The site on this bacterial RNA 2',3'-cyclic phosphodiesterase poses a mixed chemical problem. A helical face and its neighbouring loops interleave acidic and basic side chains with aromatic and aliphatic ones, so a binder has to cover nonpolar surface while accommodating the charges around it. The binder here is a nanobody, numbered sequentially along its chain, as is the target. All structures and binding outcomes come from a prediction model, not from measurement.

Target sequence: MRLFIAVEIPEDVKEELGKTMEALKRKVSSVKWVEKENFHITLRFIGEVQEDKLPVIEGVIDEVSSKFSPFDIELKGVGNFPYVIWIGIDKGKEILSDISYSIEGPLIKAGFPPADKLFSPHITLGRVKKRIENFQGVDFGPLSFRADSITLMQSQLFSSGPVYTPLKISPFKKI

Starting nanobody: QVQLQESGGGLVQAGGSLRLSCAASGNTSIIYAMGWYRQAPGKEREFVAAILRIGIIFYADSVKGRFTISRDNAKNTVYLQMNSLKPEDTAVYYCASDFGIYWGQGTQVTVSS

Modelled complex:
Amino acid sequence: MRLFIAVEIPEDVKEELGKTMEALKRKVSSVKWVEKENFHITLRFIGEVQEDKLPVIEGVIDEVSSKFSPFDIELKGVGNFPYVIWIGIDKGKEILSDISYSIEGPLIKAGFPPADKLFSPHITLGRVKKRIENFQGVDFGPLSFRADSITLMQSQLFSSGPVYTPLKISPFKKI
Amino acid sequence: QVQLQESGGGLVQAGGSLRLSCAASGNTSIIYAMGWYRQAPGKEREFVAAILRIGIIFYADSVKGRFTISRDNAKNTVYLQMNSLKPEDTAVYYCASDFGIYWGQGTQVTVSS
């Protein structure tokens, strides 16, 4: 099973992201754009795992979610990594980082490979094969929503494209 | 960019204690966790302990109850108090930030029987 841990995006926010993506399609070519329904904030990519490891991962996200309260995320700006076009996160990025690193410790103890990149919270809009040199995007935001849970997602690639299926939703607990 | 500097390694007899220190410098505002890994000769580097910015602590099972990680935020320094040391604890100990995004140079710990 191919797995990742994420914060899900509300439908009304996904609609606004979709509008921005459509505007970018008119300005940038040769991009593999993310389907609107697939927008999310990745907390931790896990990769290919044996199904018998699911309870371990589910236990980790329950334990971590119990230590955080719901919080606001503010989306702002369009930017890029060398091969990725993304929406930036202004408010809430430090809390997202605390959550991401709270997940890392238990996963390493359970024998999962460590993450190999600095955590940088964002929403991926699209990917390119040729390095982006001088990206000129469009404005986005600010636009806010409340994060209230962590979701374990399965990624499956079909002929129609990737499909993300929530396997477990772990609510943040007050206190 | 973050720089990590370990100190406190050395030679100690089994049953003894050592205290390792790791001072962080540079852009320390981007550090969300600090911790320790170790690598014995011919073995892979293994996790020892970590302390998160928000105070959560993790230990490897092999050191739990014997080692204590702590932090002085004013000094951007973490400590590893190692008690009841065993020959199996002999390794190079590495300070790491954010579970291995930045690394120190390592400090040798040798536990003689």

Each candidate is built on the parent sequence, meaning the best design so far, and compared with it. Mutations always refer to the binder.

## Candidate 1: Y32R

Binder Y32, in CDR1, lies against E94, S97, D98 and Y101 of a target helix. Following Y32R, the nanobody is predicted to bind less tightly than the parent sequence. Arginine keeps target S97 and Y101 but loses both acidic residues, despite its complementary charge. The broad ring probably covers this patch better than a flexible chain. Tyrosine stays.

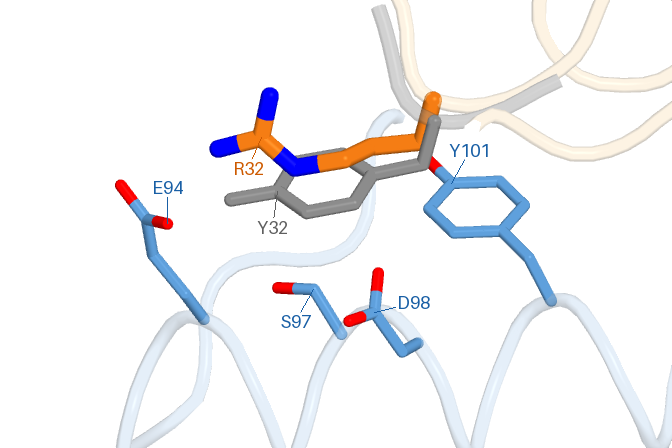
Y32R beside target E94, S97, D98 and Y101, with the old side chain gray, the new one orange and target residues blue. In every panel, a dashed line is a polar contact in that particular model; some don't hold up in repeat predictions, and the text doesn't count them.

## Candidate 2: F58I+G100T

Binder F58, in CDR2, rests on target G105 and P106, while G100 in CDR3 has no steady partner. The binder with F58I+G100T is predicted to outbind the parent sequence. I58 keeps only target G105, but T100 meets target P114 and hydrogen bonds to the backbone of A115. That new hold on the loop is a plausible explanation, though neither mutation is tested alone. Both are carried forward.

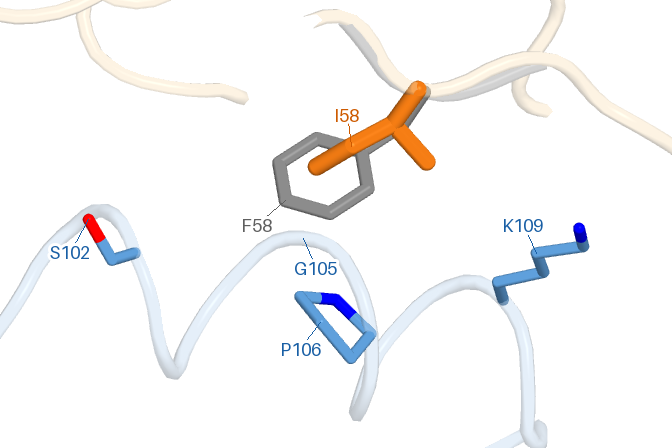
F58I with target S102, G105, P106 and K109.

## Candidate 3: R53K+F99K

Binder R53, in CDR2, forms a salt bridge with target D98, and F99 in CDR3 sits against target Y101, E104, G105 and I108. Predicted affinity with R53K+F99K falls far below the parent's, and the model cannot place the binder reliably. Lysine preserves the charge at 53 but brings a charge to the largely nonpolar seat at 99. I suspect the latter more, although the pair cannot be separated. Both are dropped.

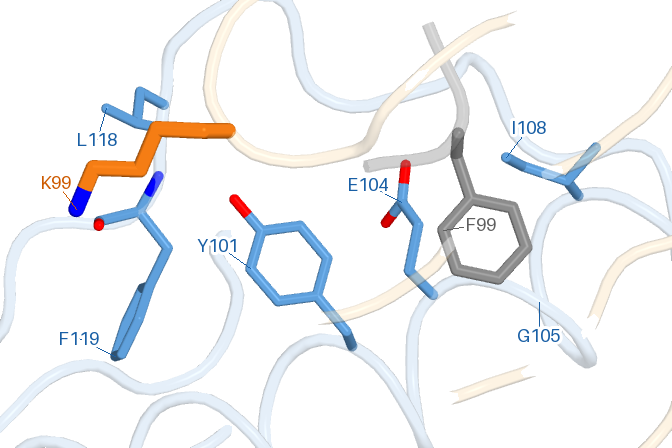
F99K laid onto the earlier design's pose, with target Y101, E104, G105, I108, L118 and F119.

## Candidate 4: R53N+D98S

Binder R53 pairs with the target's D98, while the binder's own D98, in CDR3, touches target Y101. Following R53N+D98S, binding is expected to be much weaker, and no dependable complex emerges. Asparagine cannot form the salt bridge, which may be the reason, but the serine could contribute too. The parent sequence stands.

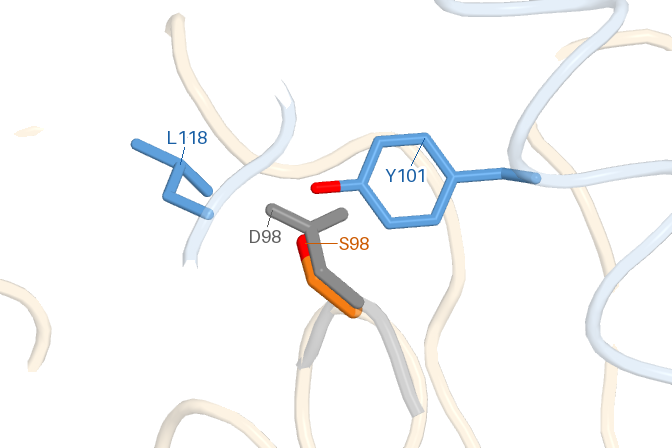
D98S with target Y101 and L118.

## Candidate 5: I54V

Binder I54, in CDR2, contacts target F68 and D98. The binder with I54V roughly matches the parent sequence in predicted binding. Valine reaches the same residues, which suggests that a branched hydrophobic side chain suffices here even when one carbon smaller. With no gain, isoleucine is kept.

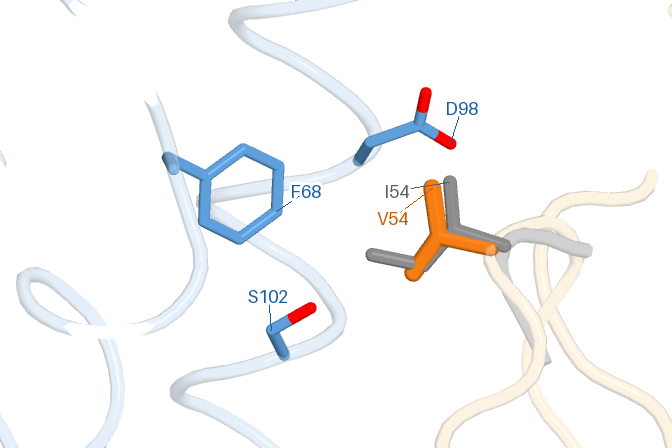
I54V with target F68, D98 and S102.

## Candidate 6: Y32L

Y32L puts an aliphatic side chain where the binder's tyrosine spans target E94, S97, D98 and Y101. Computed affinity declines sharply, and the binding orientation becomes uncertain. Hydrophobicity alone seems insufficient: leucine has neither the flat ring nor the hydroxyl that would suit this partly polar patch. It is not retained.

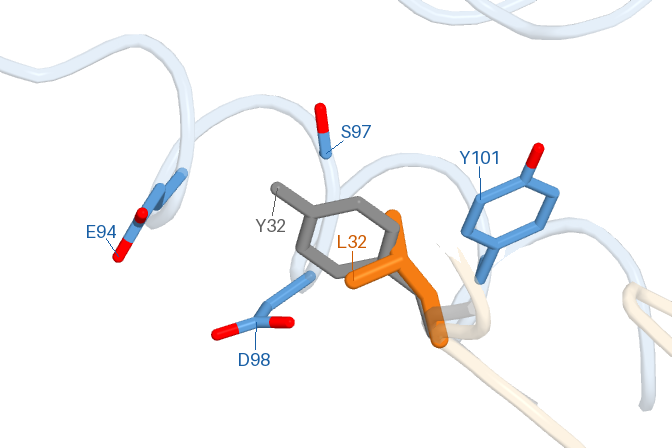
Y32L with target E94, S97, D98 and Y101.

## Candidate 7: I101D

In the parent sequence, binder I101 of CDR3 lies along target loop residues D116, K117 and L118. Following I101D, the nanobody is predicted to bind far less tightly, with no well-defined docking. Target K117 might look like a partner for aspartate, but the mutation removes nonpolar surface beside L118 and brings a like charge toward D116, both probably costly. Isoleucine remains.

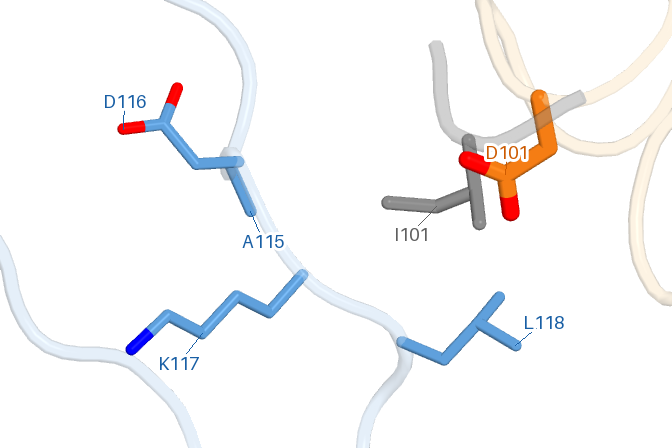
I101D with target A115, D116, K117 and L118.

## Candidate 8: F99H

Binder F99 covers target Y101, E104, G105 and I108. The binder with F99H is predicted to underperform the parent sequence by a wide margin, and its placement is unresolved. Histidine is aromatic but smaller and more polar, so a ring as such is apparently not enough for this surface. The mutation is discarded.

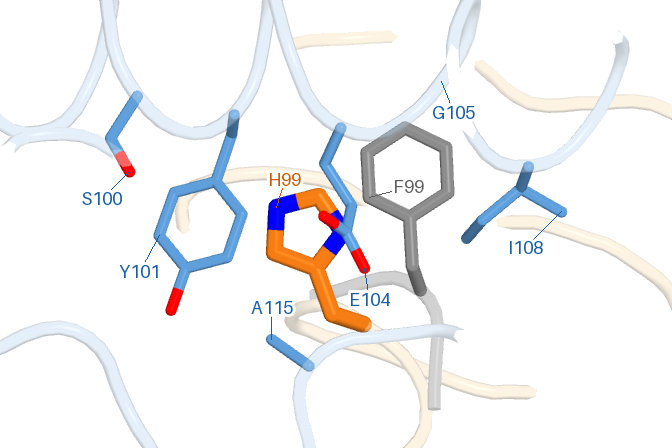
F99H laid onto the earlier design's pose, with target S100, Y101, E104, G105, I108 and A115.

## Candidate 9: T100E

Binder T100 touches target P114 and hydrogen bonds to the A115 backbone. With T100E, predicted affinity drops steeply and the model finds no trustworthy arrangement. Glutamate is longer and charged and lacks threonine's hydroxyl, so it probably fits poorly this close to the loop's main chain. Threonine stays.

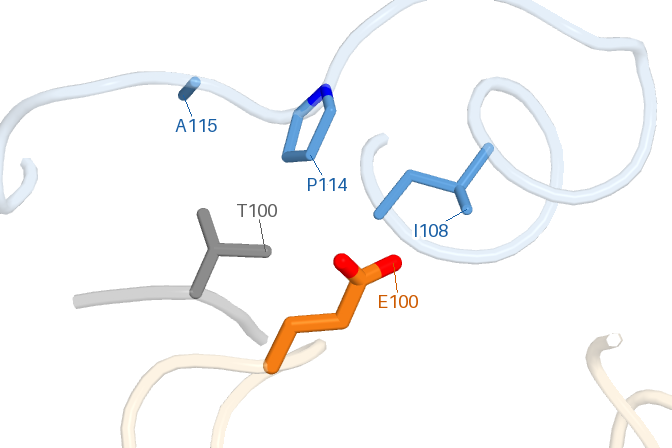
T100E with target I108, P114 and A115.

## Candidate 10: F99Q

F99Q substitutes a flexible amide for the binder's ring against target Y101, E104, G105 and I108. Following this mutation, binding is expected to be far weaker, and the complex is poorly determined. Glutamine is neutral, so the likely cost is the loss of a broad hydrophobic face, with no added charge to blame. The parent sequence is unchanged.

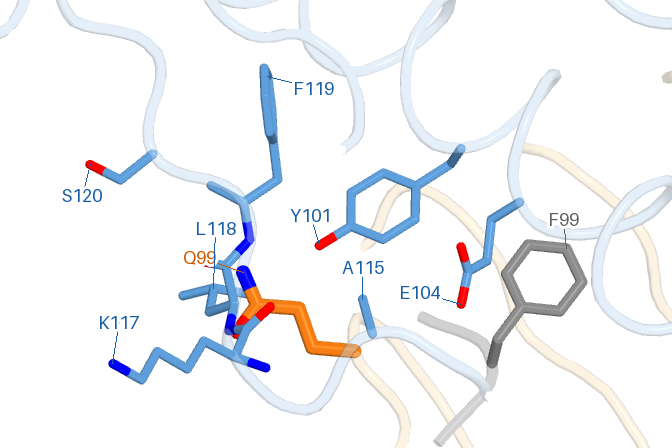
F99Q laid onto the earlier design's pose, with target Y101, E104, A115, K117, L118, F119 and S120.

## Candidate 11: I54N

Binder I54 leans on target F68 and D98. The binder with I54N falls well short of the parent sequence in predicted binding and has no reliable position on the target. Asparagine is close in size to the tolerated valine, which points to polarity beside target F68 as the problem. It is set aside.

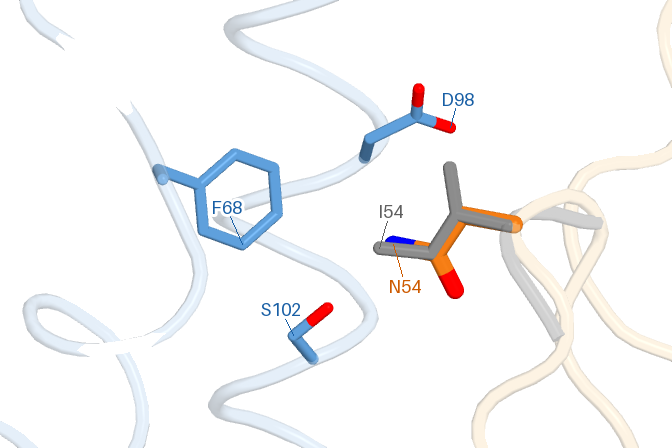
I54N with target F68, D98 and S102.

## Candidate 12: I56P+I58A

In CDR2, binder I56 contacts target K67 and I58 contacts target G105. Modelled affinity with I56P+I58A shows a large decline, and the docking is uncertain. Proline may distort the binder's backbone, while alanine gives up most of the side chain that covers the target helix. Either could be responsible, and neither is kept.

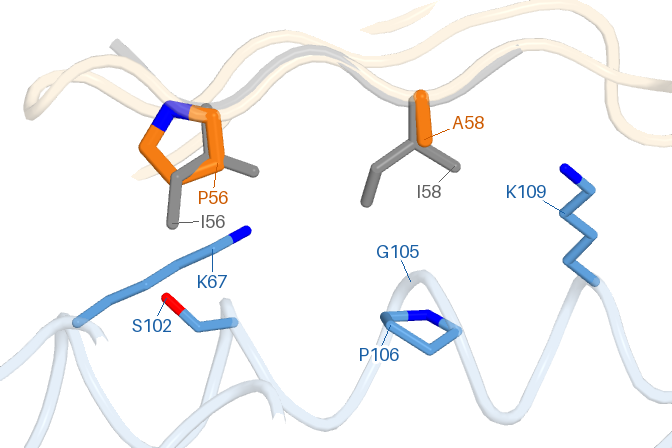
I58A and I56P laid onto the earlier design's pose, with target K67, S102, G105, P106 and K109.

## Candidate 13: Y59M+I101L

Binder Y59, in CDR2, hydrogen bonds through its backbone to target K109, and binder I101 touches target D116, K117 and L118. Following Y59M+I101L, the nanobody is predicted to bind much less tightly. M59 preserves the hydrogen bond, as a main-chain interaction allows, but L101 retains only target L118. Leucine's different branching may fit the loop less well, though losing the tyrosine could also unsettle the binder. Both are dropped.

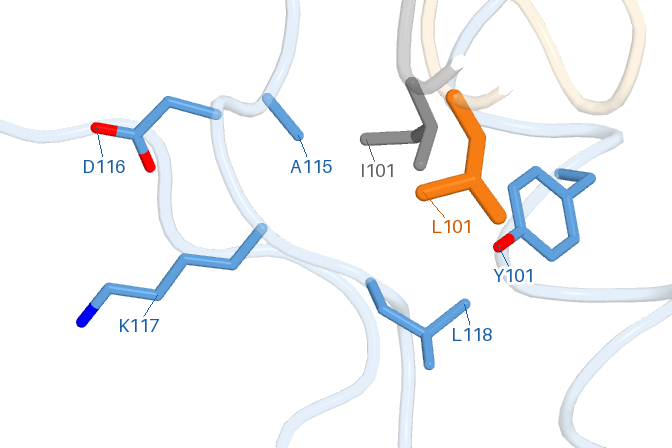
I101L with target Y101, A115, D116, K117 and L118.

## Candidate 14: Y32K

Y32K places an amine where the binder's tyrosine meets target E94, S97, D98 and Y101. This binder is predicted to underperform the parent sequence badly. Lysine does form a salt bridge with target E94 and keeps S97 and Y101, while losing D98. An exposed ion pair, which competes with water, seems a poor exchange for the ring. Tyrosine is retained.

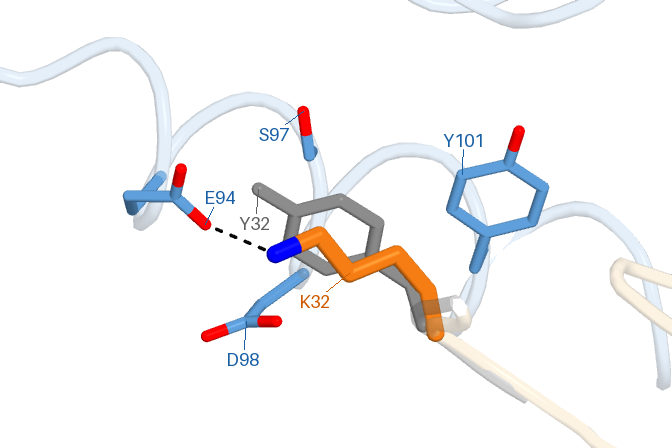
Y32K with target E94, S97, D98 and Y101.

## Candidate 15: F99I

F99I sets a branched aliphatic group in place of the binder's ring over target Y101, E104, G105 and I108. Predicted affinity is far lower, with no convincing bound arrangement. Taken with histidine and glutamine, this suggests that the position needs phenylalanine's size and flat shape as well as its hydrophobicity. Phenylalanine stays.

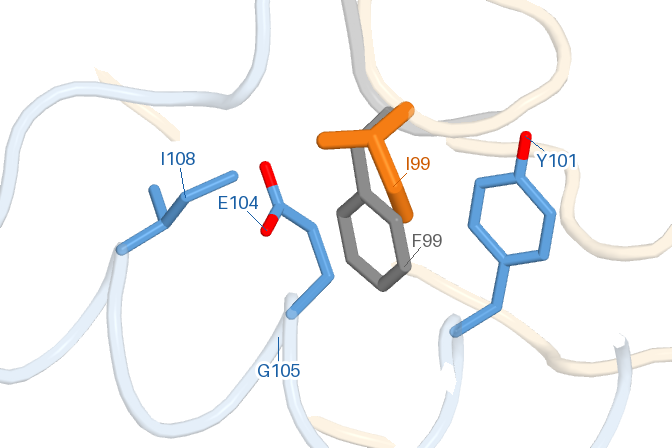
F99I laid onto the earlier design's pose, with target Y101, E104, G105 and I108.

## Candidate 16: D98N

The binder's D98 rests against target Y101. Following D98N, the nanobody is predicted to bind more tightly than the parent sequence. N98 touches the same tyrosine, so the contacts do not explain the gain. Removing a negative charge near an acid-rich helix while keeping the side chain's shape may help. The earlier serine also removed that charge, but R53N obscures its effect. D98N joins the parent sequence.

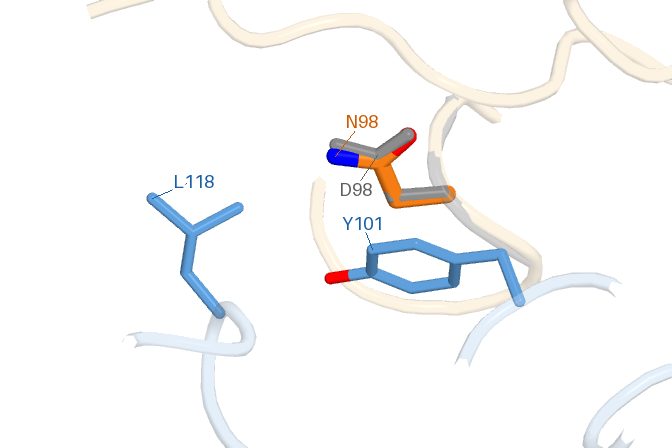
D98N with target Y101 and L118.

## Candidate 17: Y32D

Binder Y32 still spans target E94, S97, D98 and Y101. The binder with Y32D is predicted to bind less well than the new parent sequence. Aspartate keeps only target Y101 and sits close to the like-charged target D98. Elsewhere, binder R53 gains a hydrogen bond to the target E94 backbone and binder N98 gains one to target Y101, but these apparently do not offset the repulsion and the lost ring. The mutation is not adopted.

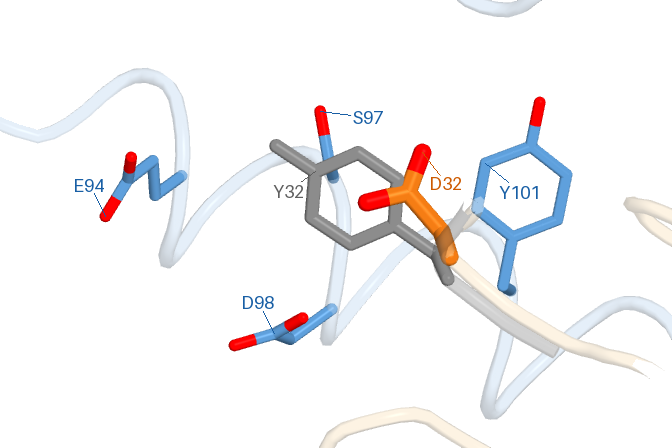
Y32D with target E94, S97, D98 and Y101.

## The resulting design

The best design overall is candidate 16, carrying F58I+D98N+G100T. It is predicted to bind far better than the starting nanobody, with a confidently modelled interface.

Final sequence: QVQLQESGGGLVQAGGSLRLSCAASGNTSIIYAMGWYRQAPGKEREFVAAILRIGIIIYADSVKGRFTISRDNAKNTVYLQMNSLKPEDTAVYYCASNFTIYWGQGTQVTVSS

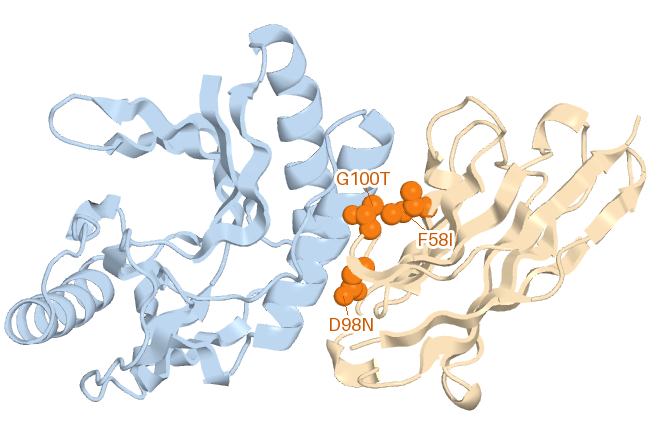
The whole final complex, with the target pale blue, the binder pale orange and side chains that differ from the start as orange spheres.

## What this target wants

The predictions favor aromatic side chains at binder positions 32 and 99, both touching target Y101. Tyrosine suits the polar, acidic patch at 32, and phenylalanine suits the surface around target G105 and I108 at 99. Every replacement tried at either position lowers predicted binding. Between them in sequence, binder 98 does better as neutral asparagine than as aspartate.

Against the target loop, the predictions favor threonine at binder 100, bonding to the A115 backbone, and isoleucine at 101, alongside D116 to L118. In CDR2, position 54 wants a branched hydrophobe, isoleucine or valine, beside target F68. Binder R53, with its salt bridge to target D98, and I56 and I58 are worth keeping, though they were only changed in pairs. Target K109 is held by the binder's Y59 backbone and a salt bridge from framework D61, which was never varied.

The predictions argue against acids at binder 32, 98, 100 and 101, polar groups at 54 and 99, and trading a well-seated ring for a charged side chain simply because an opposite charge lies nearby.